How does a small helical protein grip a surface where hydrophobic side chains lie scattered among charged and polar ones? It has to cover the greasy patches while finding partners for the polar groups it takes away from water. That was the problem posed by the sigma-54 factor interaction domain of a putative NtrX-like response regulator from Rickettsia felis.

The target sequence was: LVGGCSVTLKYKMEIEKAASSSSRIMIHGKVGSGKELAARLIHKQSKRVNNPFIIFSPTCMTTEKINQELFGESEKQENNTKRPTILEFANNGTLYIDEVSNIPIPIQVKLLKFLKDQTITKPCGKNIKVDIKIITGTSKNIQDEVNNGKFLEDLYYRLNVSSLKVPSLYERKEDIPLLVKYFVKQLSKFSGLKERNFADETIAALQSYEWPGNIRQLRNVVEWTLI

The starting design was a 77-residue minibinder: MSRRARLNEFLRRLDEAGIPRKHRKLFIRLINEVELGELGGESSEELYEKFKAELAREPFSRRERRLAREFLEIVRQ

A model of the two together, with the target as the first chain:
Amino acid sequence: LVGGCSVTLKYKMEIEKAASSSSRIMIHGKVGSGKELAARLIHKQSKRVNNPFIIFSPTCMTTEKINQELFGESEKQENNTKRPTILEFANNGTLYIDEVSNIPIPIQVKLLKFLKDQTITKPCGKNIKVDIKIITGTSKNIQDEVNNGKFLEDLYYRLNVSSLKVPSLYERKEDIPLLVKYFVKQLSKFSGLKERNFADETIAALQSYEWPGNIRQLRNVVEWTLI
Amino acid sequence: MSRRARLNEFLRRLDEAGIPRKHRKLFIRLINEVELGELGGESSEELYEKFKAELAREPFSRRERRLAREFLEIVRQ
């Protein structure tokens, strides 16, 4: 994690604390702010580092598809192998659920039951106990989603035991010169392009921009400039 | 098929491969490092050379060397 301004230093400490904790974590941040990076850094700094890190993204999935991926198909195994569900696959590791508010209410109910004892009930009635560190991410205000009936309040409190806010690039704009230097160095080393410093006026302009696409947008701008 | 999808399939095949636990954990760590490296801006060639060197130092069986080659091909893609 590149950066040394006070906002970023506090953020680095929060990642370290989250990595050492067994608590479930909800990561709050705007699209493109680095929620997946935060989840991966938490996993890397945790004692689960040598176990799987599994991402589940419910965005643009049907309720049926989400149910299949998380909990498996309960009937007919006609076209099915014994492929582990995501919850089985993440056992002993870390599961990151991206944009958790996109999970439909019926599936939220199943997830809530799962969280109470970390037990998966298979169609045959057999129970499997797992041990998963769960991290969730959201770009939405979950309290608003609860108030609008789109998210279960009890699930929210069980997932958001600890919270982590990803600072926007604008909130850490003092890091932009370091970030630009970092991206220039990385891009130059592989592509054979000259390492070039951006003019002071260019750096100042980058620091004044609001960066709606956050770090992802900055990297793309730097890459384009070096082509 | 995306590199993430191919890495996930490789991970699933590791569970079935019956290789030593030490080597299974190594592959899992390297899979996680590929994805972290992508987010950090490392190129496919940078990741490939780094992992090729690391995997070359391991006393792998013939089956494990095939797995290592398969992993490296996924990384390079």

Every structure and every change in binding described here was computed, and none was measured at the bench.

Round one introduced R12Y/K25Q/I28T, and predicted affinity rose, making this the baseline. On the binder's first helix, R12 had rested against target F89 but also near the like charge of target R83. Tyrosine removed that charge, lay against target P84 and F89, and hydrogen-bonded to the backbone of target K82. On the second helix, Q25 and T28 kept their predecessors' contacts with the target's N50–P52 loop. Relief of repulsion was a plausible explanation, though no mutation was tested alone.

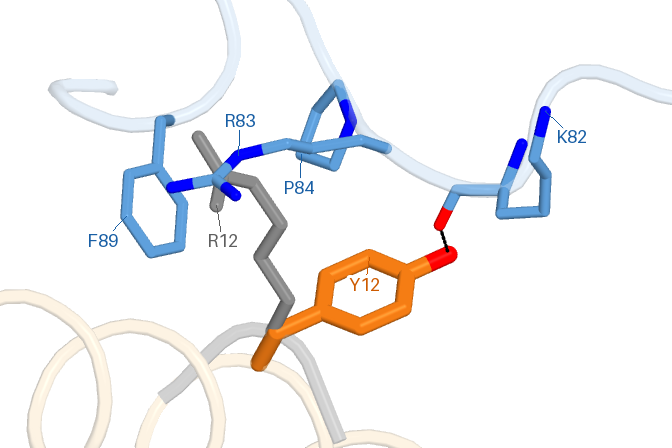
Binder mutation R12Y beside target K82, R83, P84 and F89, with the old side chain gray, the new one orange and target residues blue. Only one of the repeated predictions is pictured each time, with dashes for its possible hydrogen bonds; some don't hold up in repeat predictions, and the text doesn't count them.

Round two, E9R/D15K/R21K/G40E, slightly improved the modelled interface and was kept. Of the new residues, only E40, on the second helix, held steady contact with the target. Glycine there had made a backbone hydrogen bond to target Y182; glutamate kept it, added one to Q186 and leaned on L37. That may have offset losses elsewhere, including binder R4's salt bridge to target E36.

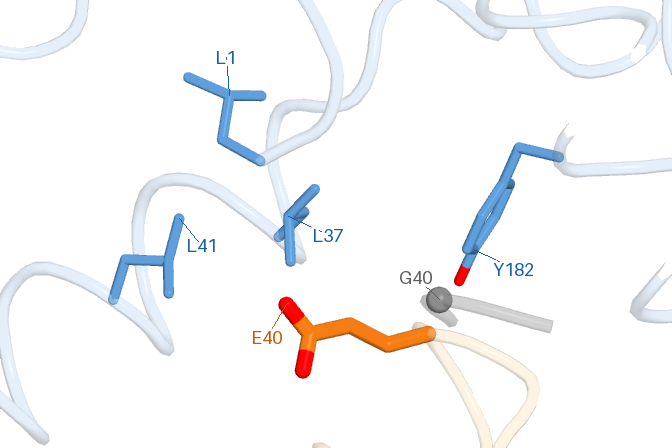
Binder mutation G40E among target L1, L37, L41 and Y182.

In round three, K15E/V34A/E40G underperformed in silico and was dropped. Binder positions 15 and 34 had no lasting target contact before or after, while the return to glycine gave up target L37 and Q186. This fitted a useful role for E40, although the charge reversal at 15 could also have mattered.

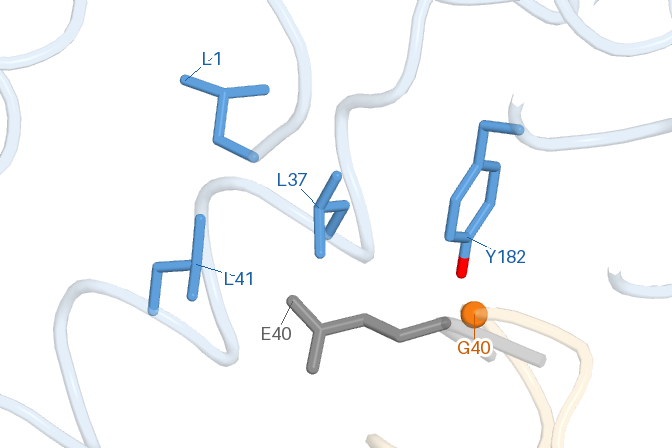
Binder mutation E40G with target L1, L37, L41 and Y182.

Round four brought T28L/N32D/L39R, and predicted affinity fell sharply, so the baseline stood. All three sites lay on the second helix: T28 had touched target N51 and P52, N32 had hydrogen-bonded to target H43 and the N51 backbone, and L39 had covered target E36 and L37. Aspartate lacks asparagine's amide donor, and arginine puts a charge where leucine offered hydrocarbon. Either could have hurt, but the mutant could not be placed reliably enough to read its contacts.

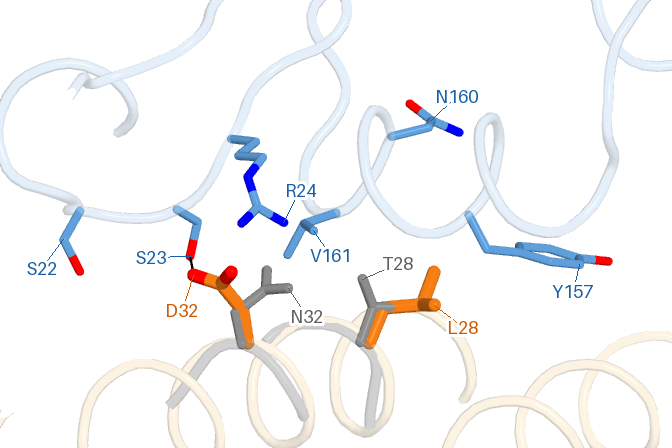
Binder mutations T28L/N32D near target S22, S23, R24, Y157, N160 and V161, with the old binder overlaid on the new pose.

Round five, N32D/L39R/G41F/A68E, was predicted to destabilize the complex severely and was discarded. Again the binding mode was uncertain. Binder G41, in a loop, had only grazed the target, and A68 on the fourth helix had made no steady contact. Suspicion therefore fell on the recurring N32D/L39R pair, without clearing the other mutations.

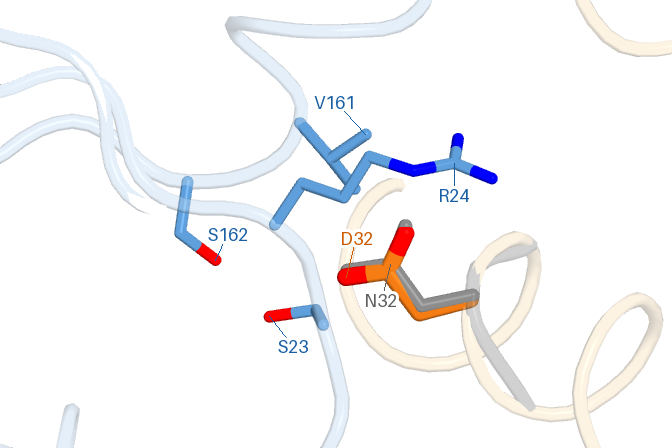
Binder mutation N32D near target S23, R24, V161 and S162, with the old binder overlaid on the new pose.

With Q25R/G41E/E42G in round six, the modelled interface deteriorated greatly, and the baseline held. Binder E41 gained a salt bridge to target R219, but R25 lacked glutamine's hydrogen bond to target N51, and binder E40 lost its backbone bond to target Y182. Glycine permits backbone angles that other residues resist, so moving it along the loop may have disturbed its neighbors. A new salt bridge was no guarantee of a better design.

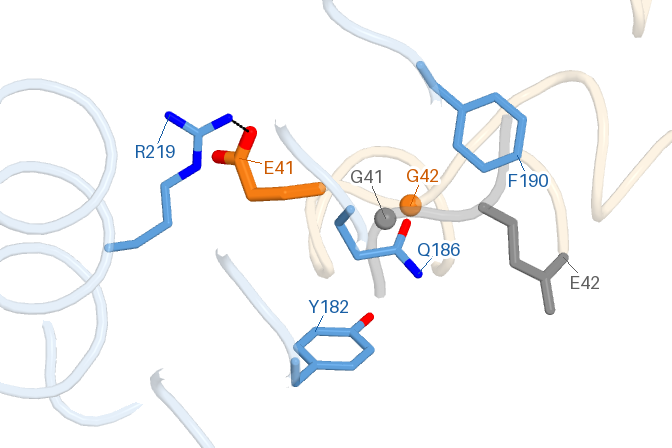
Binder mutations G41E/E42G with target Y182, Q186, F190 and R219.

Round seven tested N32F/L39Y/G41T/E46Y, which underperformed badly in silico and was set aside. No trustworthy pose emerged, leaving only the old contacts as clues. Phenylalanine could not supply N32's side-chain hydrogen bonds, tyrosine was bulkier than L39, and E46Y removed the third-helix charge that had paired with target K189.

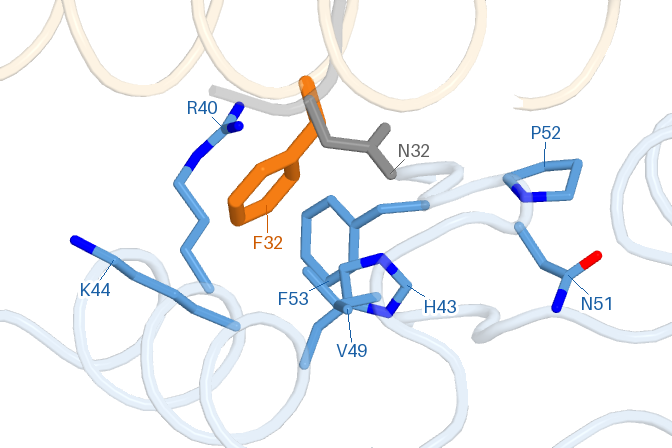
Binder mutation N32F amid target R40, H43, K44, V49, N51, P52 and F53.

In round eight, E35D/G41F/E42K/E46D sent predicted affinity steeply down and was rejected. Binder E35 and E46 had formed salt bridges with target R40 and K189, and the shorter aspartates might not have reached, though the pose was too uncertain to tell. Notice that this round, like the preceding three, also replaced binder G41.

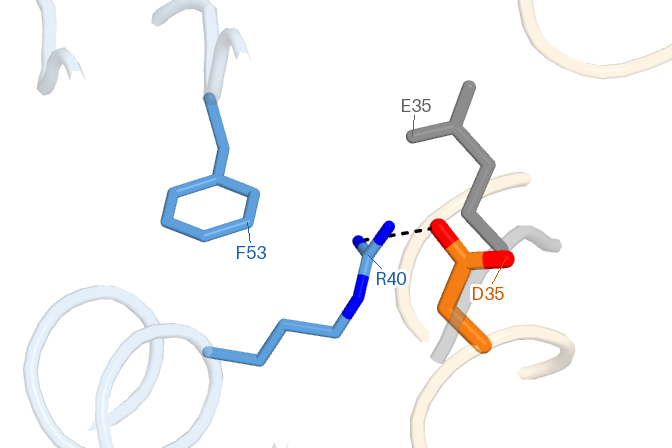
Binder mutation E35D beside target R40 and F53.

Round nine, R29Y/E40V/E42L, left predicted affinity about level and was not adopted. The binder shifted: Y29 retained target V49 but lost arginine's hydrogen bond to N50, V40 merely brushed target L37, and L42 settled against target Q186. Gains and losses may have cancelled, so E40 was replaceable in this setting.

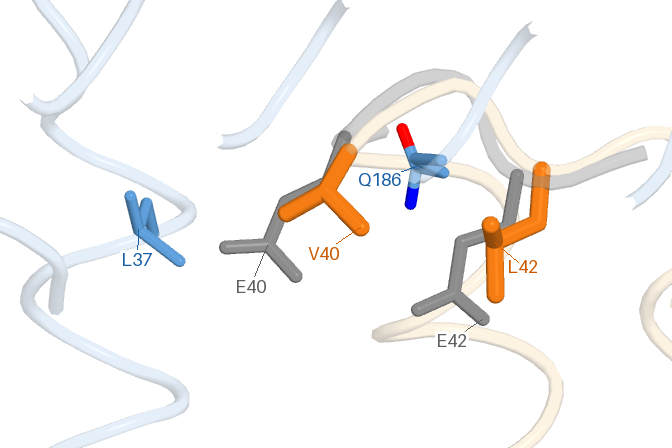
Binder mutations E40V/E42L near target L37 and Q186, with the old binder overlaid on the new pose.

Round ten made the single mutation E16V, which performed much like the baseline in silico and was not kept. Neither side chain at this first-helix position engaged the target steadily.

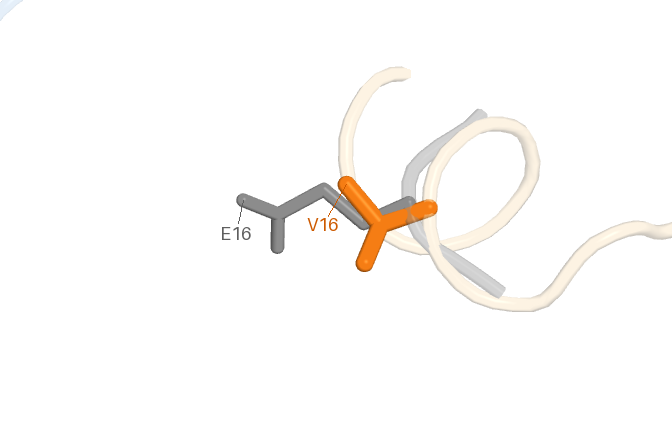
Binder mutation E16V, with no target residue close enough to draw.

Round eleven, G18P/P20S, was predicted to stabilize the complex and became the baseline. Both positions lay in the loop between the binder's first two helices, away from the target. Elsewhere, binder R4 regained its salt bridge to target E36, and binder Y12 closed onto target P84 and F89. Proline restricts the backbone, so relocating it perhaps adjusted how the first helix was presented.

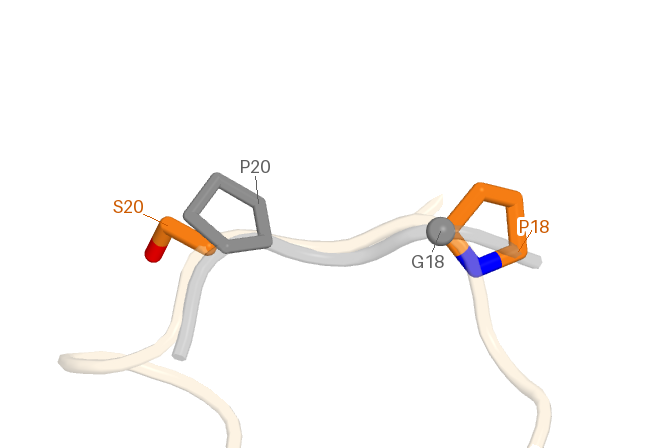
Binder mutations G18P/P20S, with no target residue in drawing range.

In round twelve, V34A alone raised predicted affinity slightly and was carried forward. Neither residue at this second-helix site made steady target contact, and although binder E40 picked up target L37 again, the contacts offered no clear cause. The same mutation had been part of round three, a reminder that a losing combination can hide a helpful change.

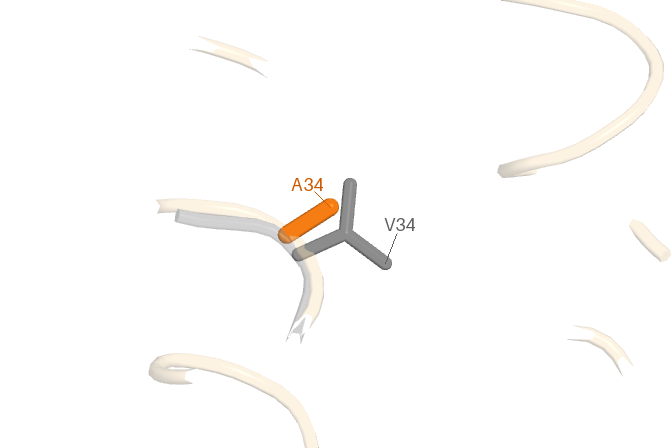
Binder mutation V34A, with no target residue near enough to show.

Round thirteen tried E16G/E38A/L67V, and the modelled interface was about as good as before, so the baseline stayed. None of these positions held onto the target. Binder E35 lost its salt bridge to target R40 while binder E42 gained a backbone hydrogen bond to target Q186, possibly an even trade.

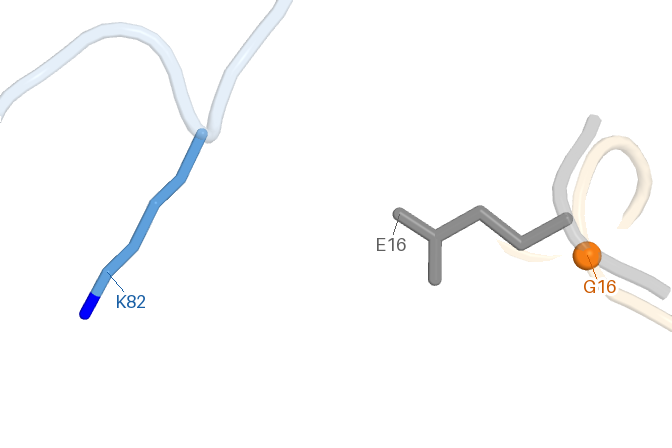
Binder mutation E16G near target K82.

Predicted affinity hardly moved with E35F in round fourteen, and it was not retained. Phenylalanine still lay against target R40 without the salt bridge, while binder E33 paired with target K44. Aromatic rings can sit well against arginine, which may explain why the charge was dispensable.

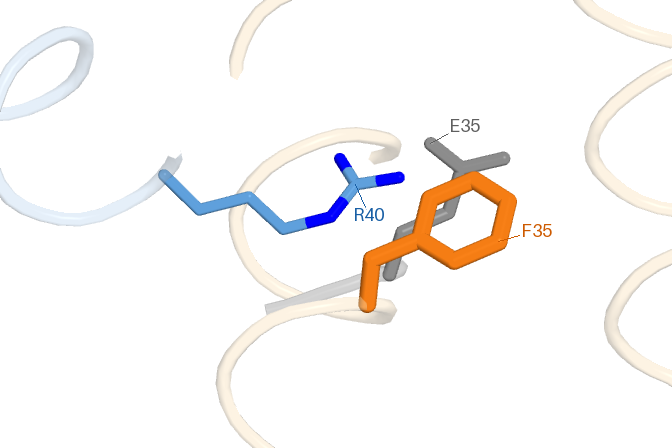
Binder mutation E35F beside target R40.

Round fifteen, Y12W/K15V, roughly tied with the baseline in silico and did not replace it. Tryptophan covered target R83, P84 and F89 as tyrosine had, while valine only skimmed F89, where lysine had rested. The patch appeared to accept either aromatic ring.

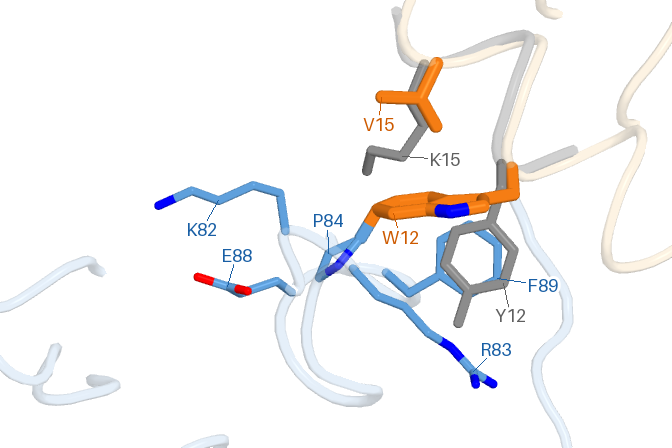
Binder mutations Y12W/K15V with target K82, R83, P84, E88 and F89.

The best design was therefore that of round twelve, carrying E9R/R12Y/D15K/G18P/P20S/R21K/K25Q/I28T/V34A/G40E. It far outperformed the start in silico, with a confidently modelled interface.

Its sequence was: MSRRARLNRFLYRLKEAPISKKHRQLFTRLINEAELGELEGESSEELYEKFKAELAREPFSRRERRLAREFLEIVRQ

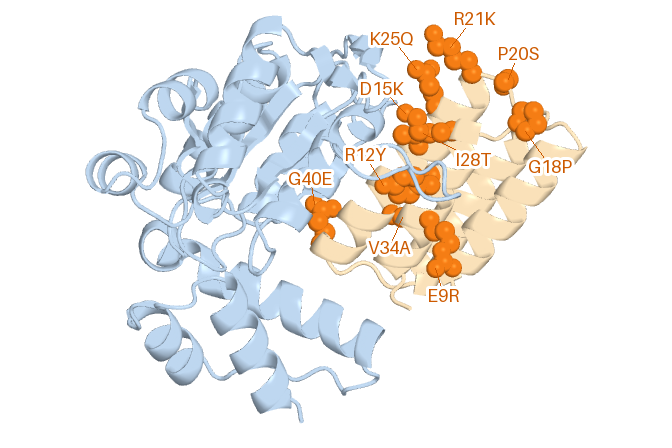
The whole final complex, with the target pale blue, the binder pale orange and side chains that differ from the start as orange spheres.

So what did this target want? The predictions favored an aromatic residue at binder position 12, against target R83, P84 and F89. Along the second helix, they favored polar Q25, T28 and R29 on the target's V49–P52 loop, an amide at 32 for target H43 and nearby backbone, and leucines at 36 and 39 against the target's E36–K44 stretch. Binder position 35 took glutamate or phenylalanine, while glutamates at 40 and 46 met target L37 and K189. Away from the interface, P18 with S20 helped in the models, as did A34 slightly.

The combinations to avoid replaced binder N32 and L39 together, or removed glycine 41. None of those changes was isolated, but every design containing them suffered a large fall in predicted affinity.